Engineer: The target is the Staphylococcus competence protein ComK. The site spans a helical face, a neighboring loop and an exposed strand.

Target: MLLPLFIHNANYYFHQATNAFDVEYELFAISLHQNKVFQHATFEVKTPQKILIKKNHELLWLKYQSHKIILEYPHKGNIILLNDVQSASFTIVNHQFIKIHLQSGGVMNTYEKNLYLSQ

Starting nanobody: QVQLVESGGGLVQAGGSLRLSCAASGSIVSVQAMGWYRQAPGKQRELVAAISSDGITKYADSVKGRFTISRGNAKNTVYLQMNSLSVEDTAVYYCAARVLISGPGPGQYEKRLYWGQGTQVTVSS

Predicted complex (target, then binder):
Amino acid sequence: MLLPLFIHNANYYFHQATNAFDVEYELFAISLHQNKVFQHATFEVKTPQKILIKKNHELLWLKYQSHKIILEYPHKGNIILLNDVQSASFTIVNHQFIKIHLQSGGVMNTYEKNLYLSQ
Amino acid sequence: QVQLVESGGGLVQAGGSLRLSCAASGSIVSVQAMGWYRQAPGKQRELVAAISSDGITKYADSVKGRFTISRGNAKNTVYLQMNSLSVEDTAVYYCAARVLISGPGPGQYEKRLYWGQGTQVTVSS
């Protein structure tokens, strides 16, 4: 049950209703279930900004770089999953989920989201 | 280079039904998710319903049980069936799509959000 495990962060509710990042994030989260690279894969957090994904005999990277969330296929290319991300960090929660903490916006208006990916 | 076209809005009496449609076209590698947002006068735009290419759905609490989002047989098309409409459902309804396109660099792709122009739904009492 992947969808029931997504936690929407209530502390952004005032800003979520009015900004483009909230809309982008909602559709990004919905679309994440179609991303087969996360299904039946193992995750290893290498740094707070970089996750190694192991699936079969392939290695991929999910990383925060240059204000973007990027899925990188070594020697093949990459996909920019999100733009305009002010900061991001990856942590393991309950030995079971990868929490992706995202911040967007400027100094005066910061929007934060938490996304959970099941191992 | 990507366009979303909505249709199906209009005037309906409370308790009635409407069906909205949206089709995405242009230079698209794939559609990742599509959804419907609405904005009433003086209010902020809010999610109504969304669906991923795998059929995973999300609904606003205010429309659960009354509205159904579905994908059409036509490529990159979604529908919103709206039943048991009330005056509070009056708004401009916007289609949105998260779409995979070619990125700026070689071997790079990008997921981008696109919007339709909106279609008016008016529910009279």

Analyst: All structures and binding effects here are predicted rather than measured. Numbering runs sequentially along each chain, without an antibody scheme. Each mutant is compared with the template, the best design so far.

Engineer: What about I51P and T57S in CDR2, with Q108L and Y109F in CDR3? I51 grazes target I30, T57 has no steady contact, and Q108 and Y109 hydrogen-bond and pack along target strand N78–I80.

Analyst: The mutant is inferior by the score. Its placement is too uncertain to read contacts. Proline may distort CDR2, and leucine cannot make glutamine's side-chain hydrogen bonds, but neither substitution is isolated.

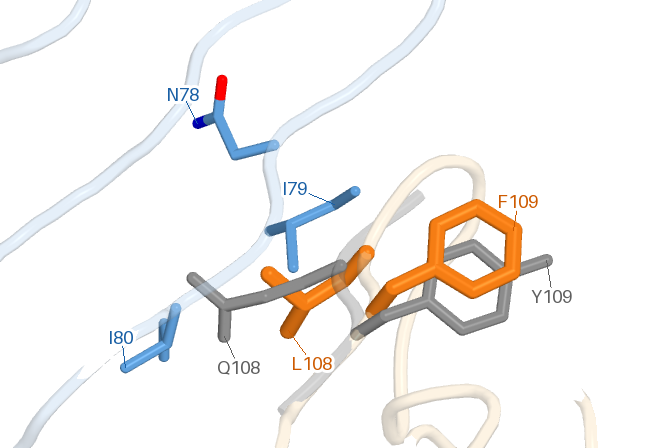
Y109F and Q108L are shown with old side chains gray, new ones orange, and target N78, I79 and I80 blue. The close-ups each come from a single predicted structure, whose polar contacts are dashed; the text goes by what most predictions agree on, which may be fewer bonds.

Engineer: And I51T with A96D? A96, at the base of CDR3, just reaches target L27.

Analyst: It comes out behind in the prediction, with no reliable binding geometry. Burying a charge near leucine may be costly, though I51T could also contribute.

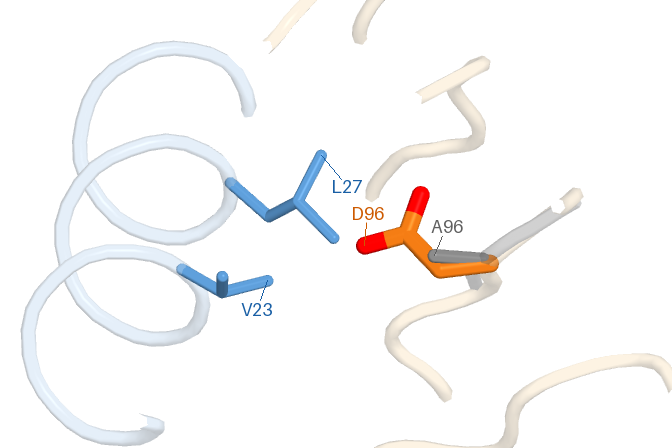
A96D is overlaid on the earlier design's pose, beside target V23 and L27.

Engineer: In CDR1, Q32 rests against target Q34 and makes a backbone hydrogen bond there. What does Q32I do?

Analyst: The calculation disfavors it and leaves its position unresolved. A branched, nonpolar side chain probably suits this polar edge poorly.

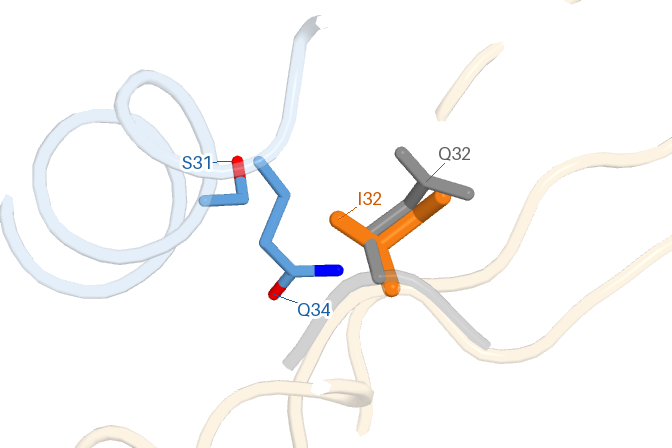
Q32I appears with target S31 and Q34.

Engineer: How about R98S with L113N, in CDR3? R98 forms a salt bridge with target E24, lies against L27 and F28, and hydrogen-bonds to L81's backbone. L113 covers target V23 and E24.

Analyst: This pair is inferior by the score, and no dependable pose emerges. Small polar residues presumably sacrifice both charge pairing and nonpolar packing.

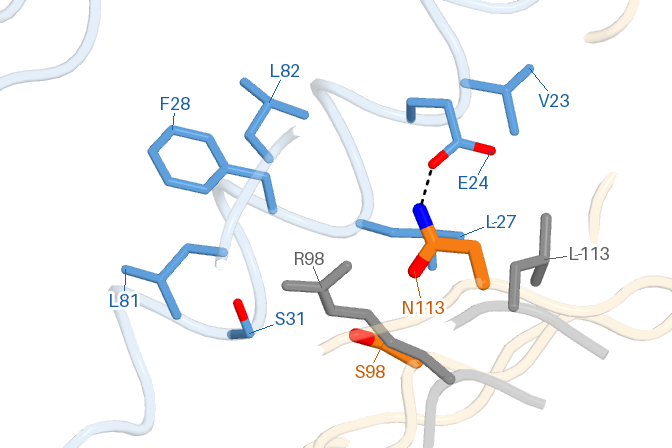
R98S and L113N are drawn with target residues including V23, E24, L27 and L81.

Engineer: A50 in CDR2 lightly contacts target L27 and I30. What happens with A50D?

Analyst: It falls behind in the prediction. Its contacts are uncertain, but a carboxylate would likely shed water without finding a partner on this hydrophobic patch.

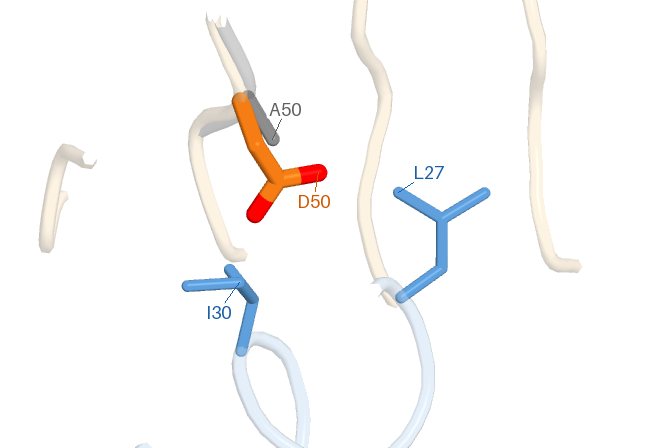
A50D is laid onto the earlier design's pose near target L27 and I30.

Engineer: What of D54E with G103L? D54 in CDR2 touches target Q34, while G103 in CDR3 has no regular partner.

Analyst: The calculation favors this mutant, which becomes the template. E54 reaches target K36, L103 brushes target I80, and I56 gains packing against target I30, although K58 and Q108 lose contacts. The longer acid may complement lysine's charge, but either substitution could be responsible.

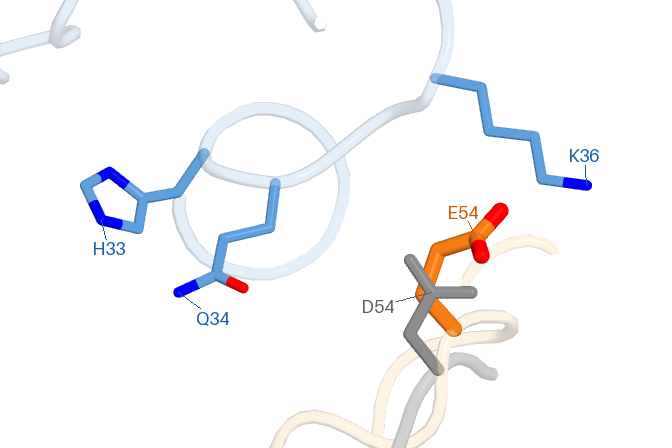
D54E is shown beside target H33, Q34 and K36.

Engineer: K111 in CDR3 lies against target I79 and L81 and pairs with I80 backbone to backbone. How does K111F fare?

Analyst: It comes out far ahead in the prediction and is carried forward. F111 keeps those contacts, and Q32 now touches and hydrogen-bonds to target S31. An aromatic ring probably covers the hydrophobic strand residues better, without the cost of burying charge.

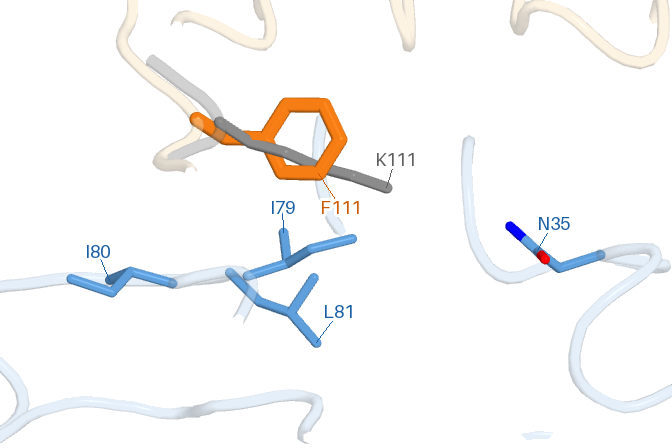
K111F appears with target N35, I79, I80 and L81.

Engineer: Consider E54D, I56S and K58N in CDR2, plus G107R in CDR3. E54 meets target K36, I56 contacts target I30 and H33, K58 skims that I30, and G107 pairs with target N78's backbone.

Analyst: The combination is disfavored by the calculation. D54 returns to target Q34, S56 hydrogen-bonds to target H33, and N58 remains marginal. R107 keeps its pairing and adds packing and a hydrogen bond to target K76. Lost CDR2 packing may outweigh those additions.

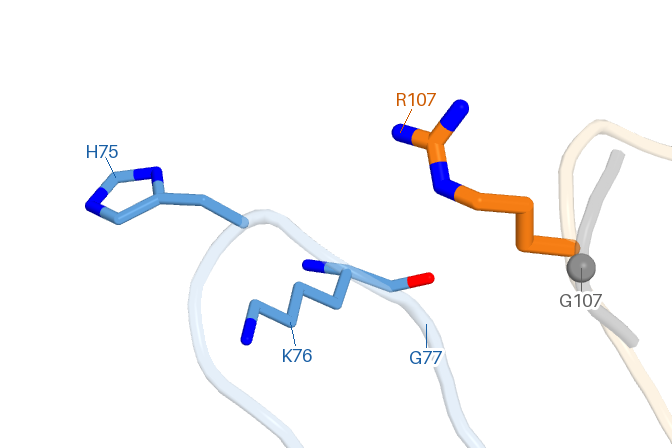
G107R is drawn near target H75, K76 and G77.

Engineer: V99 in CDR3 has no consistent target contact. What about V99G?

Analyst: It is about level by the score, so the template stays. Glycine makes no steady contact either, suggesting this side chain contributes little.

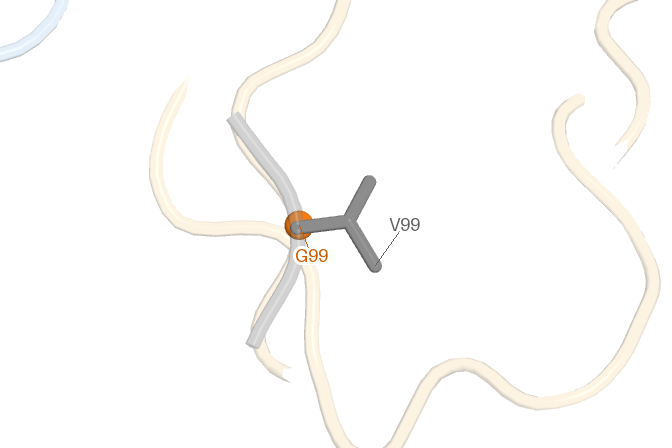
V99G is shown with no target residue close enough to draw.

Engineer: And V29I in CDR1, I56S in CDR2, and I101V and S102P in CDR3? Only I56 steadily touches the target, at I30 and H33.

Analyst: This mutant is superior by the score and becomes the template. S56 retains that packing and hydrogen-bonds to target H33's backbone, while R98 loses target F28. The other substituted residues still lack steady contacts, so the source of the gain is unclear.

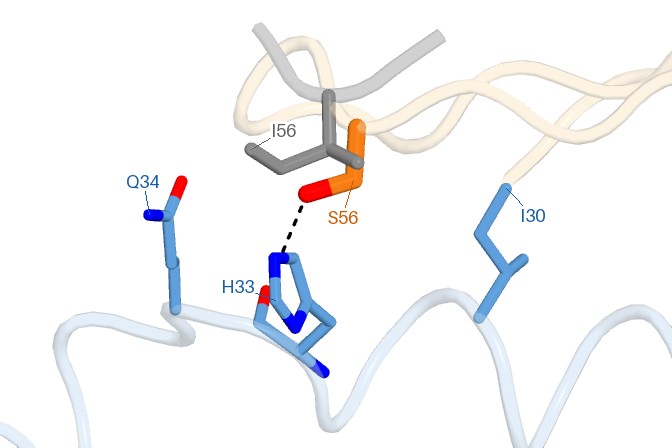
I56S appears beside target I30, H33 and Q34.

Engineer: Given those contacts at S56, what does S56G do?

Analyst: The prediction is essentially unchanged, and the template keeps serine. Glycine only grazes target I30 and H33, so serine's hydrogen bond appears dispensable.

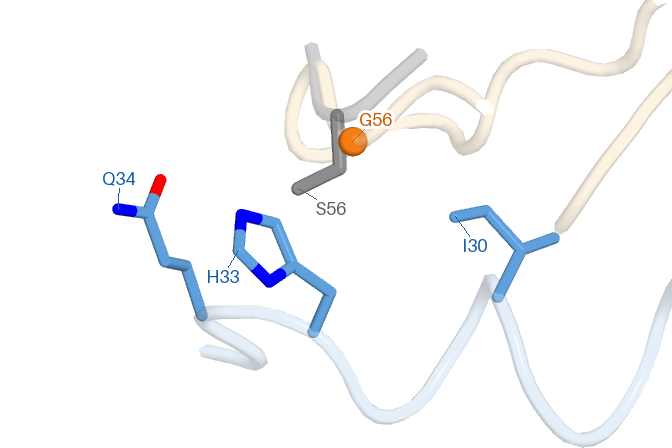
S56G is drawn with target I30, H33 and Q34.

Engineer: How about Q32D, E54D, K58N and R98F? On the target, Q32 engages S31, E54 meets K36, K58 brushes I30, and R98 links E24, L27 and L81.

Analyst: That mutant lands far behind in the prediction. The pose shifts, and A33 and S56 lose packing. D32 still hydrogen-bonds to target S31, while D54 and N58 make only glancing contact. F98 lies against target L27, F28 and S31 without arginine's salt bridge or hydrogen bond, a plausible cause among several.

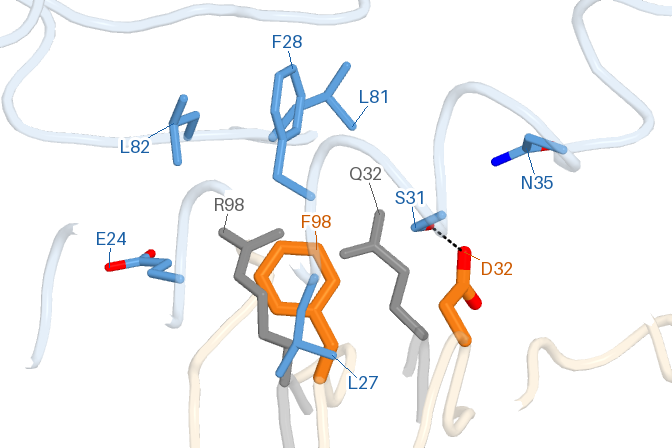
R98F and Q32D are shown with target residues including E24, L27, F28 and S31.

Engineer: Y109 pairs its backbone with target N78 and I80. What follows from Y109P?

Analyst: By the score, it is inferior. P109 keeps the bond to target I80 but loses that to N78, as do G107 and Q108. Proline has no amide hydrogen to donate, which likely frays the strand pairing.

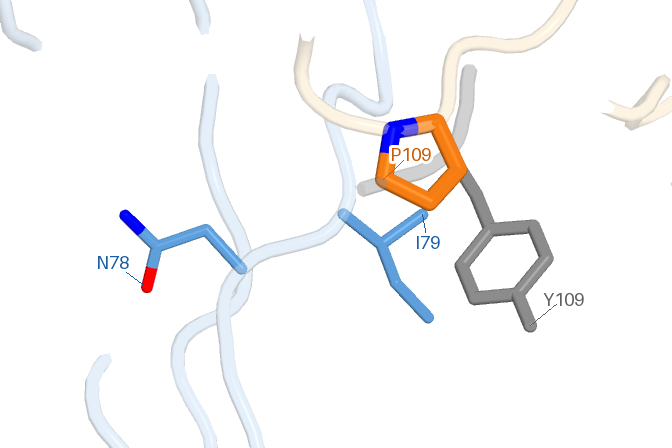
Y109P appears alongside target N78 and I79.

Engineer: Take Q32Y, K58N, R98H and V99L. Q32, K58 and R98 still face target S31, I30 and E24 respectively, and V99 has no steady partner. How does it compare?

Analyst: The calculation strongly disfavors it. The binder shifts, and framework Y37 loses its hydrogen bond to target E26. Y32 and N58 merely skim the target, L99 stays unengaged, and H98 retains only target L27. Histidine, shorter and mostly neutral, probably cannot replace arginine, though the other substitutions may matter too.

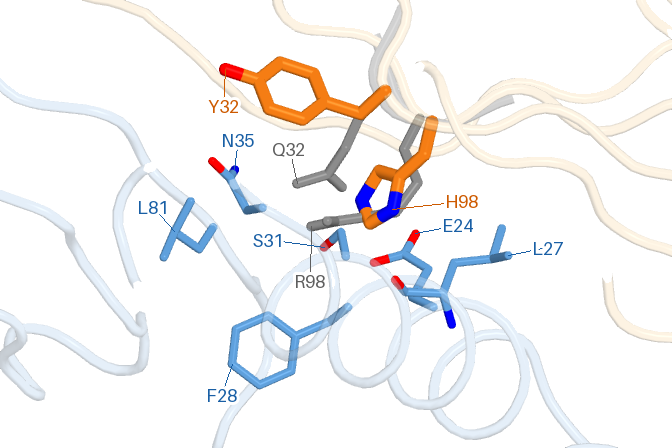
R98H and Q32Y are shown near target E24, L27, S31 and N35, with the old binder laid onto the new pose.

Engineer: What about Q32T and A33Y in CDR1, with Q108T and F111V? The old residues contact target S31, L27, N78 and the I79/L81 patch, respectively.

Analyst: It is far inferior by the score. T32 disengages, Y33 meets target I30 and S31, T108 scarcely reaches target N78, and S56 loses its packing. V111 keeps only the backbone pairing. Valine may be too short and tyrosine too bulky, but their effects cannot be separated.

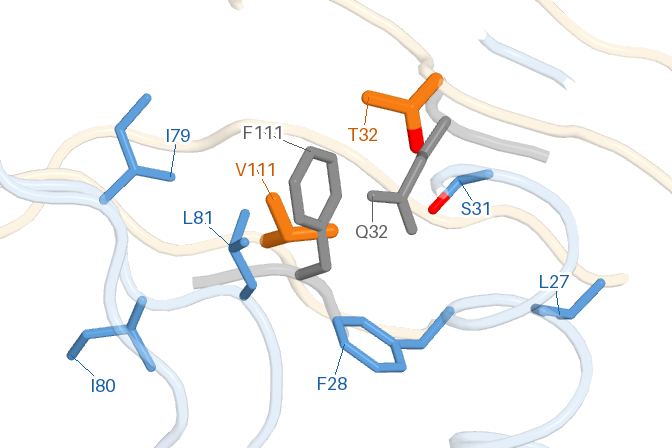
F111V and Q32T are drawn with target residues including S31, I79, I80 and L81.

Engineer: Which design is best overall?

Analyst: The template carrying V29I, D54E, I56S, I101V, S102P, G103L and K111F. It is far ahead of the start in the prediction, with a confidently modelled interface.

Its sequence: QVQLVESGGGLVQAGGSLRLSCAASGSIISVQAMGWYRQAPGKQRELVAAISSEGSTKYADSVKGRFTISRGNAKNTVYLQMNSLSVEDTAVYYCAARVLVPLPGPGQYEFRLYWGQGTQVTVSS

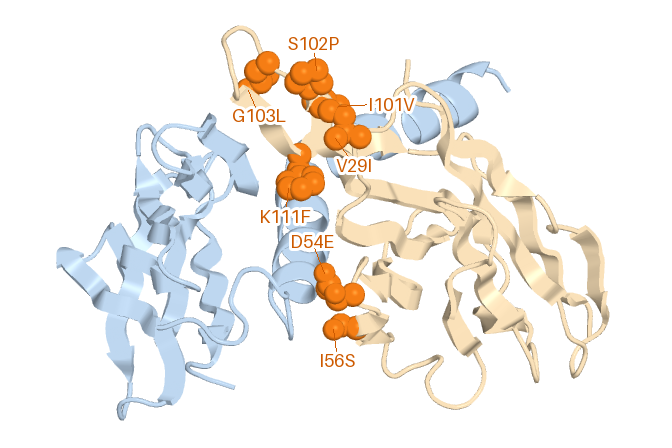
The final complex shows the target in pale blue and the binder in pale orange, with side chains changed from the start as orange spheres.

Engineer: What does this target want from a binder?

Analyst: The predictions favor a CDR3 whose backbone at 107, 109 and 111 pairs with target N78 and I80. The clearest single gain is a large hydrophobic side chain, F111, over target I79 and L81.

On the helix, they favor arginine at binder 98 opposite target E24. Every mutant replacing it falls behind, though always alongside other substitutions. Binder Y37, L113 and W115 supply nonpolar cover for target V23. Toward the loop, glutamine suits binder 32, glutamate at 54 may help by reaching target K36, and 56 tolerates small residues.

The predictions argue against proline at binder 109, isoleucine at 32, and acidic side chains facing target L27 and I30.